Substitutions in a nanobody against HigB1

The target was the probable endoribonuclease HigB1 from Mycobacterium tuberculosis.

Target sequence: MPPPDPAAMGTWKFFRASVDGRPVFKKEFDKLPDQARAALIVLMQRYLVGDLAAGSIKPIRGDILELRWHEANNHFRVLFFRWGQHPVALTAFYKNQQKTPKTKIETALDRQKIWKRAFGDTPPI

Starting nanobody, numbered sequentially along the chain: EVQLVESGGGLVQPGGSLRLSCAASGRTSSLNHMAWYRQAPGKGRELVAGIIFGFYTKYADSVKGRFTISRDNAKNTLYLQMNSLRPEDTAVYYCAASPNTAGGSAGLLRPDFKYWGQGTLVTVSS

Modelled complex:
């Protein structure tokens, strides 16, 4: 398997309901504290190069994965799925408990369906 | 194979405004990270503002509330709106871009930018 070049590695995509849709994920992400936002961005960068520590990602349901960061009892999460080589960030939230609320999982599943309807089941070649 | 060209620099009085532009050309489809840096005479180059993954913005403390970074993805153009300019903002401003973060554990605060422009001079003087 030849090593991929940087352009072929994939990059993060961020949920919107259509090509020209509102930046729904960005609005949710921007509500998080500065420290959490910076930390999650670092984890997103490390995800792309395969440099994540154990426990930073957890399978949730179906194809939905959870990117995880916390400080003390404050837990910060991004739910995403793999769209070919591209991770698609679907929702970002804070929780003061470890278990991911069912409503966030359902939101992510719904947004995954909306994304695929708008942009295709797989990215363009 | 990416070229970055800055424009919009010039002489302005304190309290004034300028808008810098950085046009990217070439293989721009994977430029996920773009930023403005500046270098004042006799000083090192410092981050002014950055956009990471096309949406996450970070500002140096010295410019927060006065400068706004933005990006027009259709035109592959990065902007820096500079308001309430001060003499200490005098510097050569450089546009930087990268397809992905290649940096190690340093993260967003010290990204390895692959492409750099030639710079545009901003002078804030009475």
């Amino acid at each position: 398997m030849p090593p991929p070049d940087p352009a072929a590695m994939g990059t993060w995509k961020f949920f919107r309901a259509s090509v020209d849709g509102r930046p729904v994920f960005k609005k949710e992400f921007d509500k998080l504290p500065d420290q959490a936002r910076a930390a999650l961005i670092v984890l997103m960068q490390r995800y792309l190069v395969g440099d994540l520590a154990a426990g930073s990602i957890k399978p949730i349901r179906g194809d939905i994965l959870e990117l995880r960061w916390h400080e003390a009892n404050n837990h910060f999460r991004v739910l995403f799925f793999r769209w070919g080589q591209h991770p698609v960030a679907l929702t970002a939230f804070y929780k003061n408990q470890q278990k991911t609320p069912k409503t966030k999982i359902e939101t992510a599943l719904d947004r995954q369906k909306i994304w695929k309807r708008a942009f295709g089941d797989t990215p363009p070649i | 194979e990416v070229q970055l060209v800055e424009s919009g620099g010039g002489l302005v009085q304190p309290g004034g405004s300028l808008r810098l532009s950085c046009a990217a050309s070439g293989r721009t489809s994977s430029l996920n990270h773009m930023a403005w840096y500046r270098q004042a005479p006799g000083k090192g180059r410092e981050l002014v503002a950055g956009i990471i993954f096309g949406f996450y913005t970070k500002y140096a403390d010295s410019v927060k509330g006065r400068f706004t970074i933005s990006r027009d993805n259709a035109k592959n153009t990065l902007y820096l709106q500079m308001n309430s300019l001060r003499p200490e903002d005098t510097a050569v401003y450089y546009c930087a871009a990268s397809p992905n973060t290649a940096g190690g554990s340093a993260g967003l605060l010290r990204p390895d930018f692959k492409y750099w422009g030639q710079g545009t001079l901003v002078t804030v003087s009475s």

All structures and binding outcomes here were predicted by computation, and none was measured.

The first variant combined G103A, L109S, R110E and P111G in CDR3, where none of the original residues made steady target contact. With these substitutions, predicted affinity fell. A103 only grazed target M9 and V49, and the others stayed clear. The contacts did not explain the loss, though changing glycine and proline may have disturbed the loop. The starting design remained the baseline.

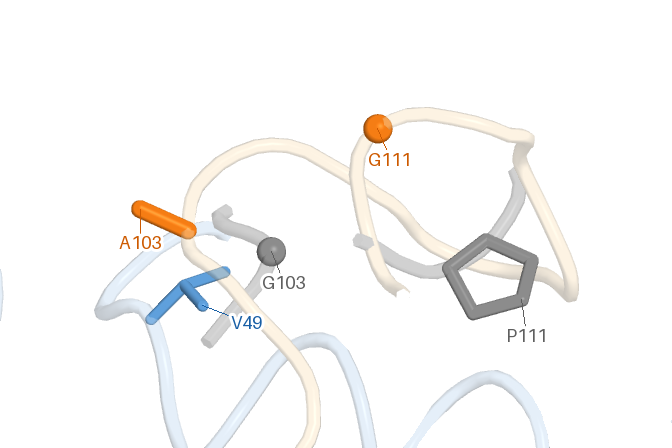
G103A and P111G with target V49, the old binder laid onto the new pose, with old side chains gray, new ones orange and target residues blue. Each close-up shows one of several predicted models, with close polar atoms joined by dashes; some don't hold up in repeat predictions, and the text doesn't count them.

F55I replaced a CDR2 ring that lay against target F14, K26, F29 and I41. The F55I form was predicted to grip the target more tightly and became the baseline. Isoleucine kept the same partners, while neighboring binder Y56 gained a hydrogen bond to target D34. The smaller side chain probably suited this largely nonpolar patch while letting Y56 settle.

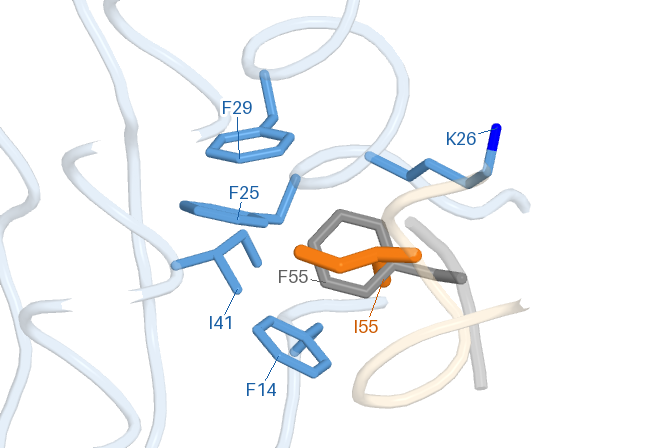
F55I with target F14, F25, K26, F29 and I41.

Next came F53Y, I55L, T101L and G103F. Binder F53 had nestled among target W12, F14, I41, M44, Q45 and L48, beside the patch under I55. In CDR3, T101 had a backbone hydrogen bond to target Q45, which G103 brushed. Introducing the set left predicted binding intact, and it was not kept. F103 reached target R46, V49 and D51, but Y53 lost M44, L55 lost I41 and L101 lost the bond to Q45. Gains and losses may have cancelled.

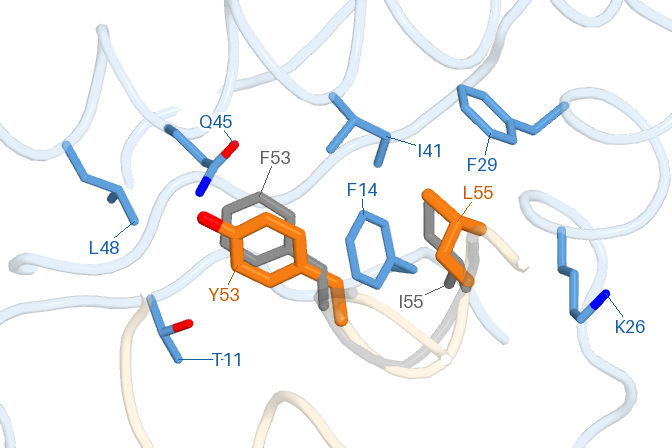
F53Y and I55L with target F14, K26, F29, I41, Q45 and L48.

P99Y, A106L and R110E changed CDR3 residues that had no steady target contact. Computed binding improved relative to the baseline, and all three were carried forward. Y99 rested against target P6 and A7, while L106 and E110 made no lasting contact. Binder S30 and N100 gained hydrogen bonds to the backbones of target M9 and Q45, respectively. A ring against proline was a plausible source of the gain, but no variant isolated it.

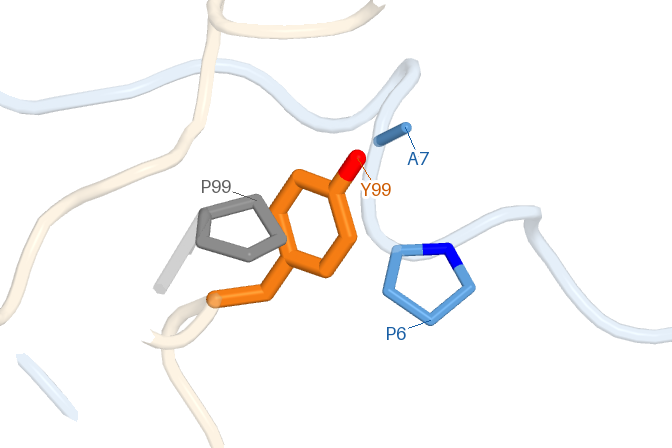
P99Y with target P6 and A7.

S30N in CDR1 was combined with A102K and G104K in CDR3. S30 had bonded to the target M9 backbone, A102 had grazed target V49, and G104 had no partner. With these changes, expected affinity held steady, and the baseline stayed. N30 bonded to the backbones of target P6, M9 and T11, and K102 lay against target V49 and D51. Loss of the bond from binder H33 to target Q45 may have offset these additions.

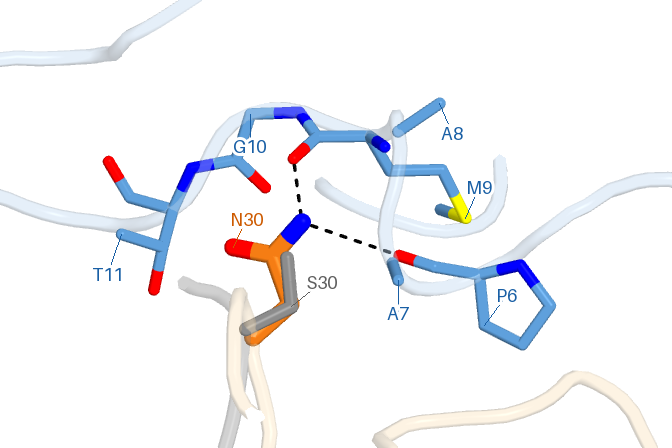
S30N with target P6 through T11.

F53V shortened the CDR2 side chain seated among target W12, F14, I41, M44, Q45 and L48. This form was predicted to grip less tightly and was dropped. Valine no longer reached F14, M44 or L48, and binder N32 and N100 lost their hydrogen bonds to target T11 and Q45. The pocket appeared to need the bulk of a ring.

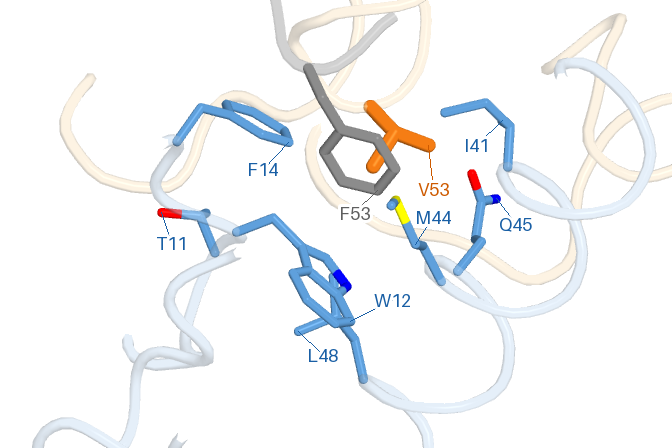
F53V with target W12, F14, I41, M44, Q45 and L48.

Another variant carried S30N, I55F, Y99R and K114Q. Binder S30 had bonded to target M9, I55 had covered the target's F14 and F29 patch, Y99 had met target P6 and A7, and K114 had been free. Introducing them left modelled binding about level, so none was retained. R99 kept the tyrosine's partners, N30 added a bond to the target A7 backbone, and Q114 stayed free. F55 added target F25, but binder Y56 lost its bond to target D34, consistent with a ring at 55 crowding its neighbor.

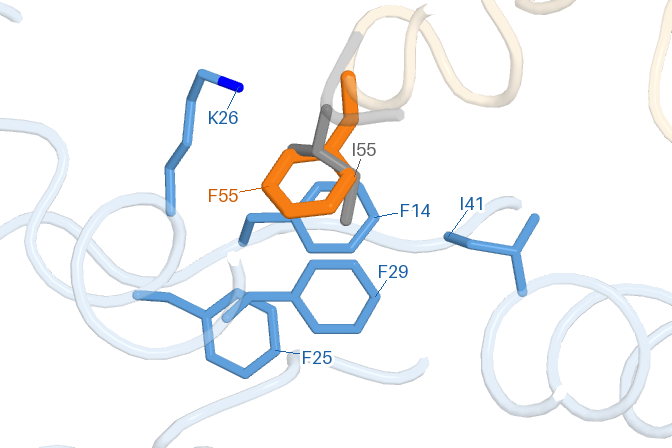
I55F with target F14, F25, K26, F29 and I41.

S30N and I55F were then combined with H33N and A102R. Besides the S30 and I55 contacts just described, H33 in CDR1 had bonded to target Q45 and A102 had skimmed target V49. Predicted binding was essentially unchanged, and the baseline stood. N33 preserved the Q45 bond, and R102 bonded to the V49 backbone. Binder Y56 again lost target D34 and A38, perhaps cancelling the extra bonds that N30 and R102 made to the target backbone.

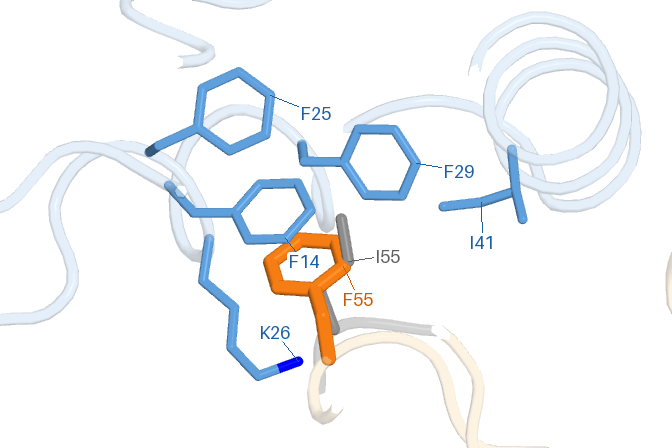
I55F beside target F14, F25, K26, F29 and I41.

H33N, N100R and G104K followed. H33 and N100 had both hydrogen-bonded to target Q45, N100 had also touched target L48, and G104 had been free. With this set, computed affinity held steady, and the baseline was retained. R100 moved to target M9 and V49, N33 only brushed Q45, and the K104 backbone bonded to target R46. The loop seemed to exchange contacts for others of similar value.

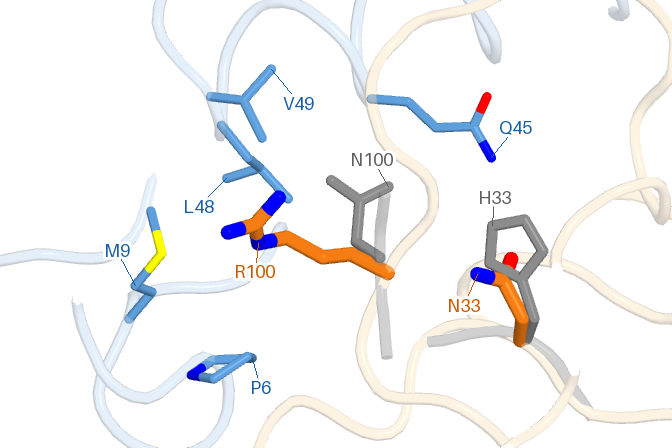
N100R and H33N with target P6, M9, Q45, L48 and V49.

S30N, H33N, N100V and K114D altered the CDR1 bonds to target M9 and Q45, the CDR3 contact with target Q45 and L48, and an unengaged lysine. This form was predicted to grip about as tightly and was set aside. V100 still touched Q45, but its nonpolar side chain could not hydrogen-bond, and N33 only skimmed it. D114 stayed free. An added bond from N30 to the target P6 backbone may have helped compensate.

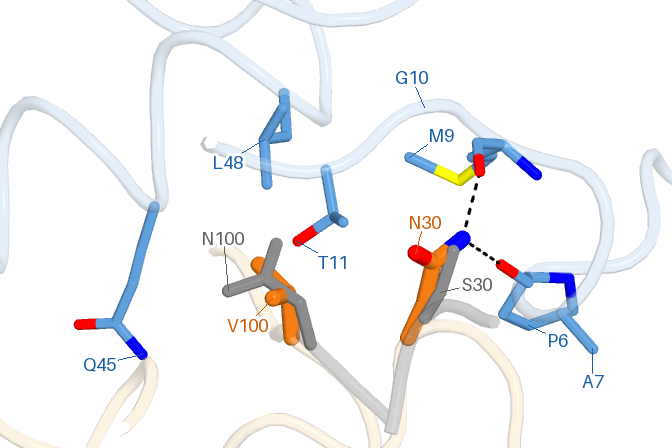
S30N and N100V with target P6, M9, Q45 and L48.

G104K was then tried alone, at a CDR3 position without steady target contact. Introducing it left predicted binding intact and the baseline in place. The lysine merely grazed target Q45 and found no acidic partner, which probably limited its value.

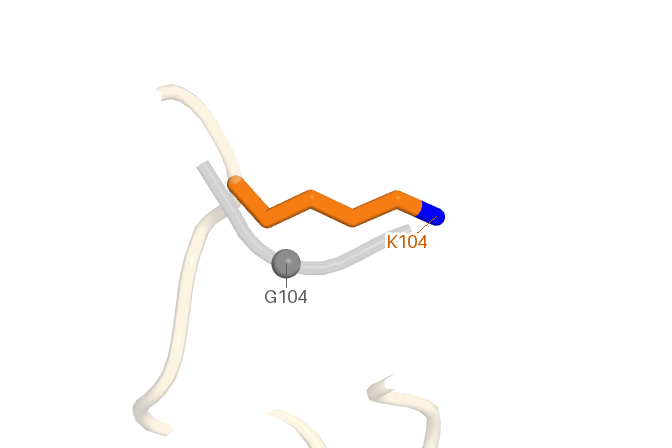
G104K, with no target residue near enough to draw.

S30N, N100R, T101L and G104K were introduced together. S30 had bonded to target M9 and N100 had engaged target Q45 and L48, while T101 and G104 had no steady partners. Computed binding improved, and this variant became the baseline. K104 formed a salt bridge with target D51. N30 bonded to target K13 and the A7 backbone, and R100 lay along target M9 and bonded to the G10 backbone. The backbones of binder L101 and G103 held target Q45 as binder H33 released it. Each substitution had appeared in a neutral variant, so the gain probably depended on how they arranged the loops together.

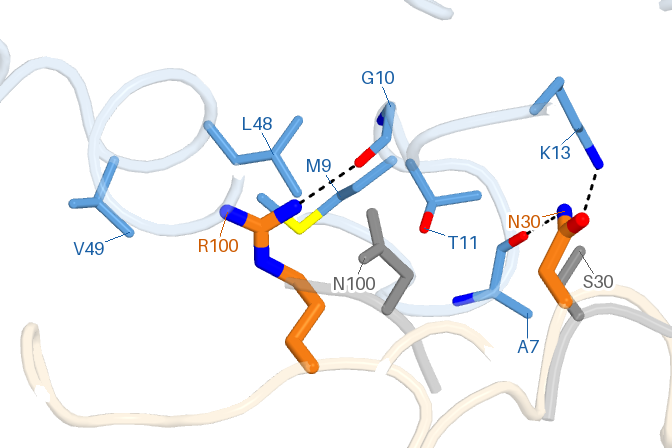
S30N and N100R with target A7, M9, G10, T11 and K13, the old binder laid onto the new pose.

F53Y, I55M, Y99R and R100Y changed both CDR2 residues on the nonpolar surface around target F14, along with the CDR3 pair covering target P6, A7, M9 and G10. With these substitutions, expected affinity fell, and they were discarded. Y53 bonded to target Q45 but lost M44, M55 lost target I41, and R99 disengaged. These packing losses apparently outweighed the bonds from Y100 to the target P6 and M9 backbones.

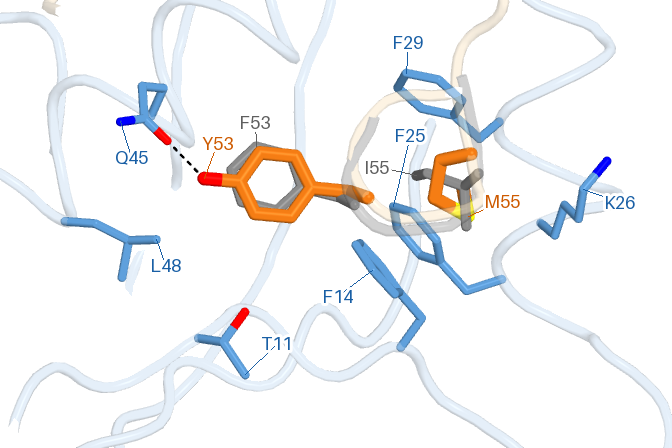
F53Y and I55M with target F14, F25, K26, F29, Q45 and L48.

G103S added a small side chain where the CDR3 backbone bonded to target Q45. The G103S form was predicted to grip just as tightly and was not adopted. Serine kept that bond, presumably because it required no side chain, although binder R100 lost its bond to target G10.

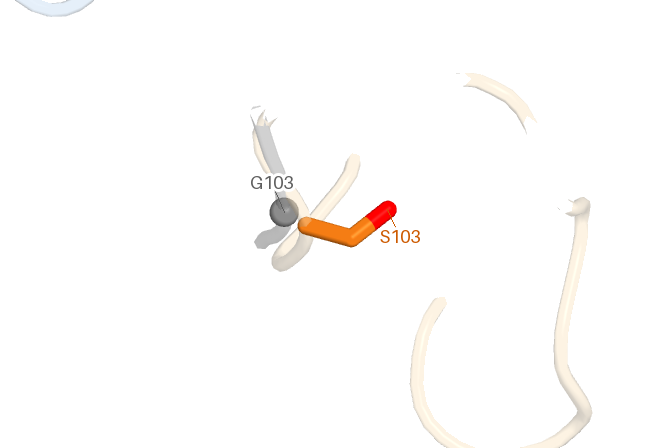
G103S, with no target residue near enough to draw.

H33N, G54D, G107V and K114D spanned all three CDRs, at positions then lacking steady target contact. Introducing them lowered predicted binding, so the baseline stayed. D54 only brushed target K26 and the others remained free, but binder F53 lost target M44 and Q45, and N30 lost target K13. Replacing the glycine beside F53 may have unseated the ring, though that change was not tested alone.

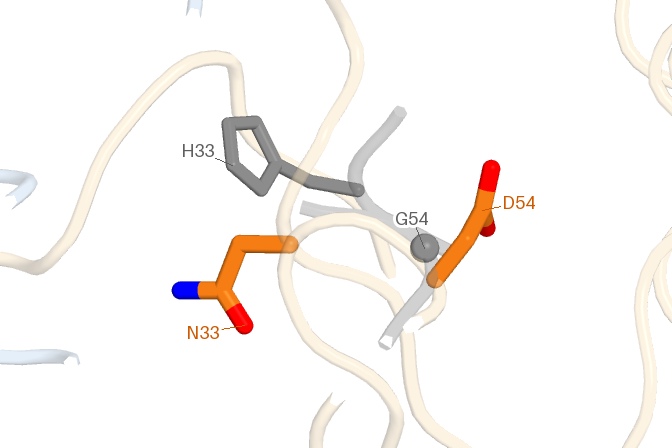
G54D and H33N, with no target residue near enough to draw.

I55Y, R100M and L101T replaced residues that had contacted, respectively, the target's F14 and F29 patch, its M9 and G10, and its Q45. Computed binding was greatly weakened relative to the baseline, and the set was rejected. The pose shifted, with Y55 losing target F29 and I41, M100 moving to target Q45 and L48, and T101 losing the backbone bond to Q45. A bulky, polar-tipped ring may have fitted the patch poorly, but the CDR3 changes could also have contributed.

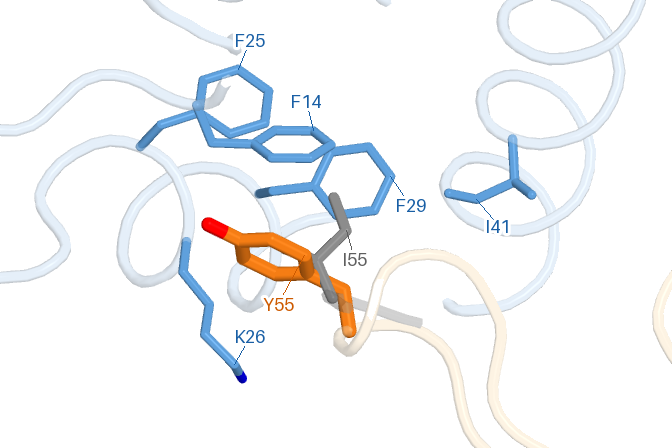
I55Y with target F14, F25, K26, F29 and I41.

The best design carried S30N, F55I, P99Y, N100R, T101L, G104K, A106L and R110E. It was predicted to bind far better than the start, with a confidently modelled interface.

Final sequence: EVQLVESGGGLVQPGGSLRLSCAASGRTSNLNHMAWYRQAPGKGRELVAGIIFGIYTKYADSVKGRFTISRDNAKNTLYLQMNSLRPEDTAVYYCAASYRLAGKSLGLLEPDFKYWGQGTLVTVSS

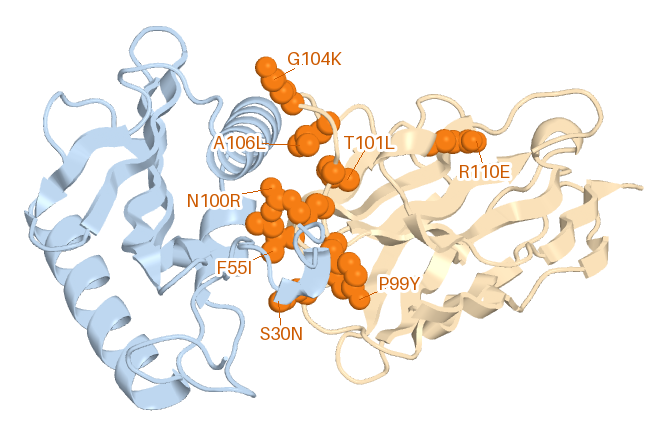
The final complex, with the target pale blue, the binder pale orange and side chains that differ from the start as orange spheres.

The predictions favored a nonpolar CDR2 core over target W12, F14, F29, I41, M44 and L48. That meant phenylalanine at binder position 53 and isoleucine at 55, with Y56 free to bond to target D34. Positions 53 and 55 had the firmest support, from single substitutions.

Around that core, the predictions favored binder N30, N32, Y99 and R100, which supplied hydrogen bonds and packing along target P6 to K13. They also favored a CDR3 backbone bonded to target Q45 and a lysine at 104 paired with target D51. The gains in this outer region came only in combinations, and extra contacts often brought no predicted benefit. The models argued against shrinking binder F53 and, less certainly because the changes came in groups, against tyrosine or methionine at 55 and aspartate at 54.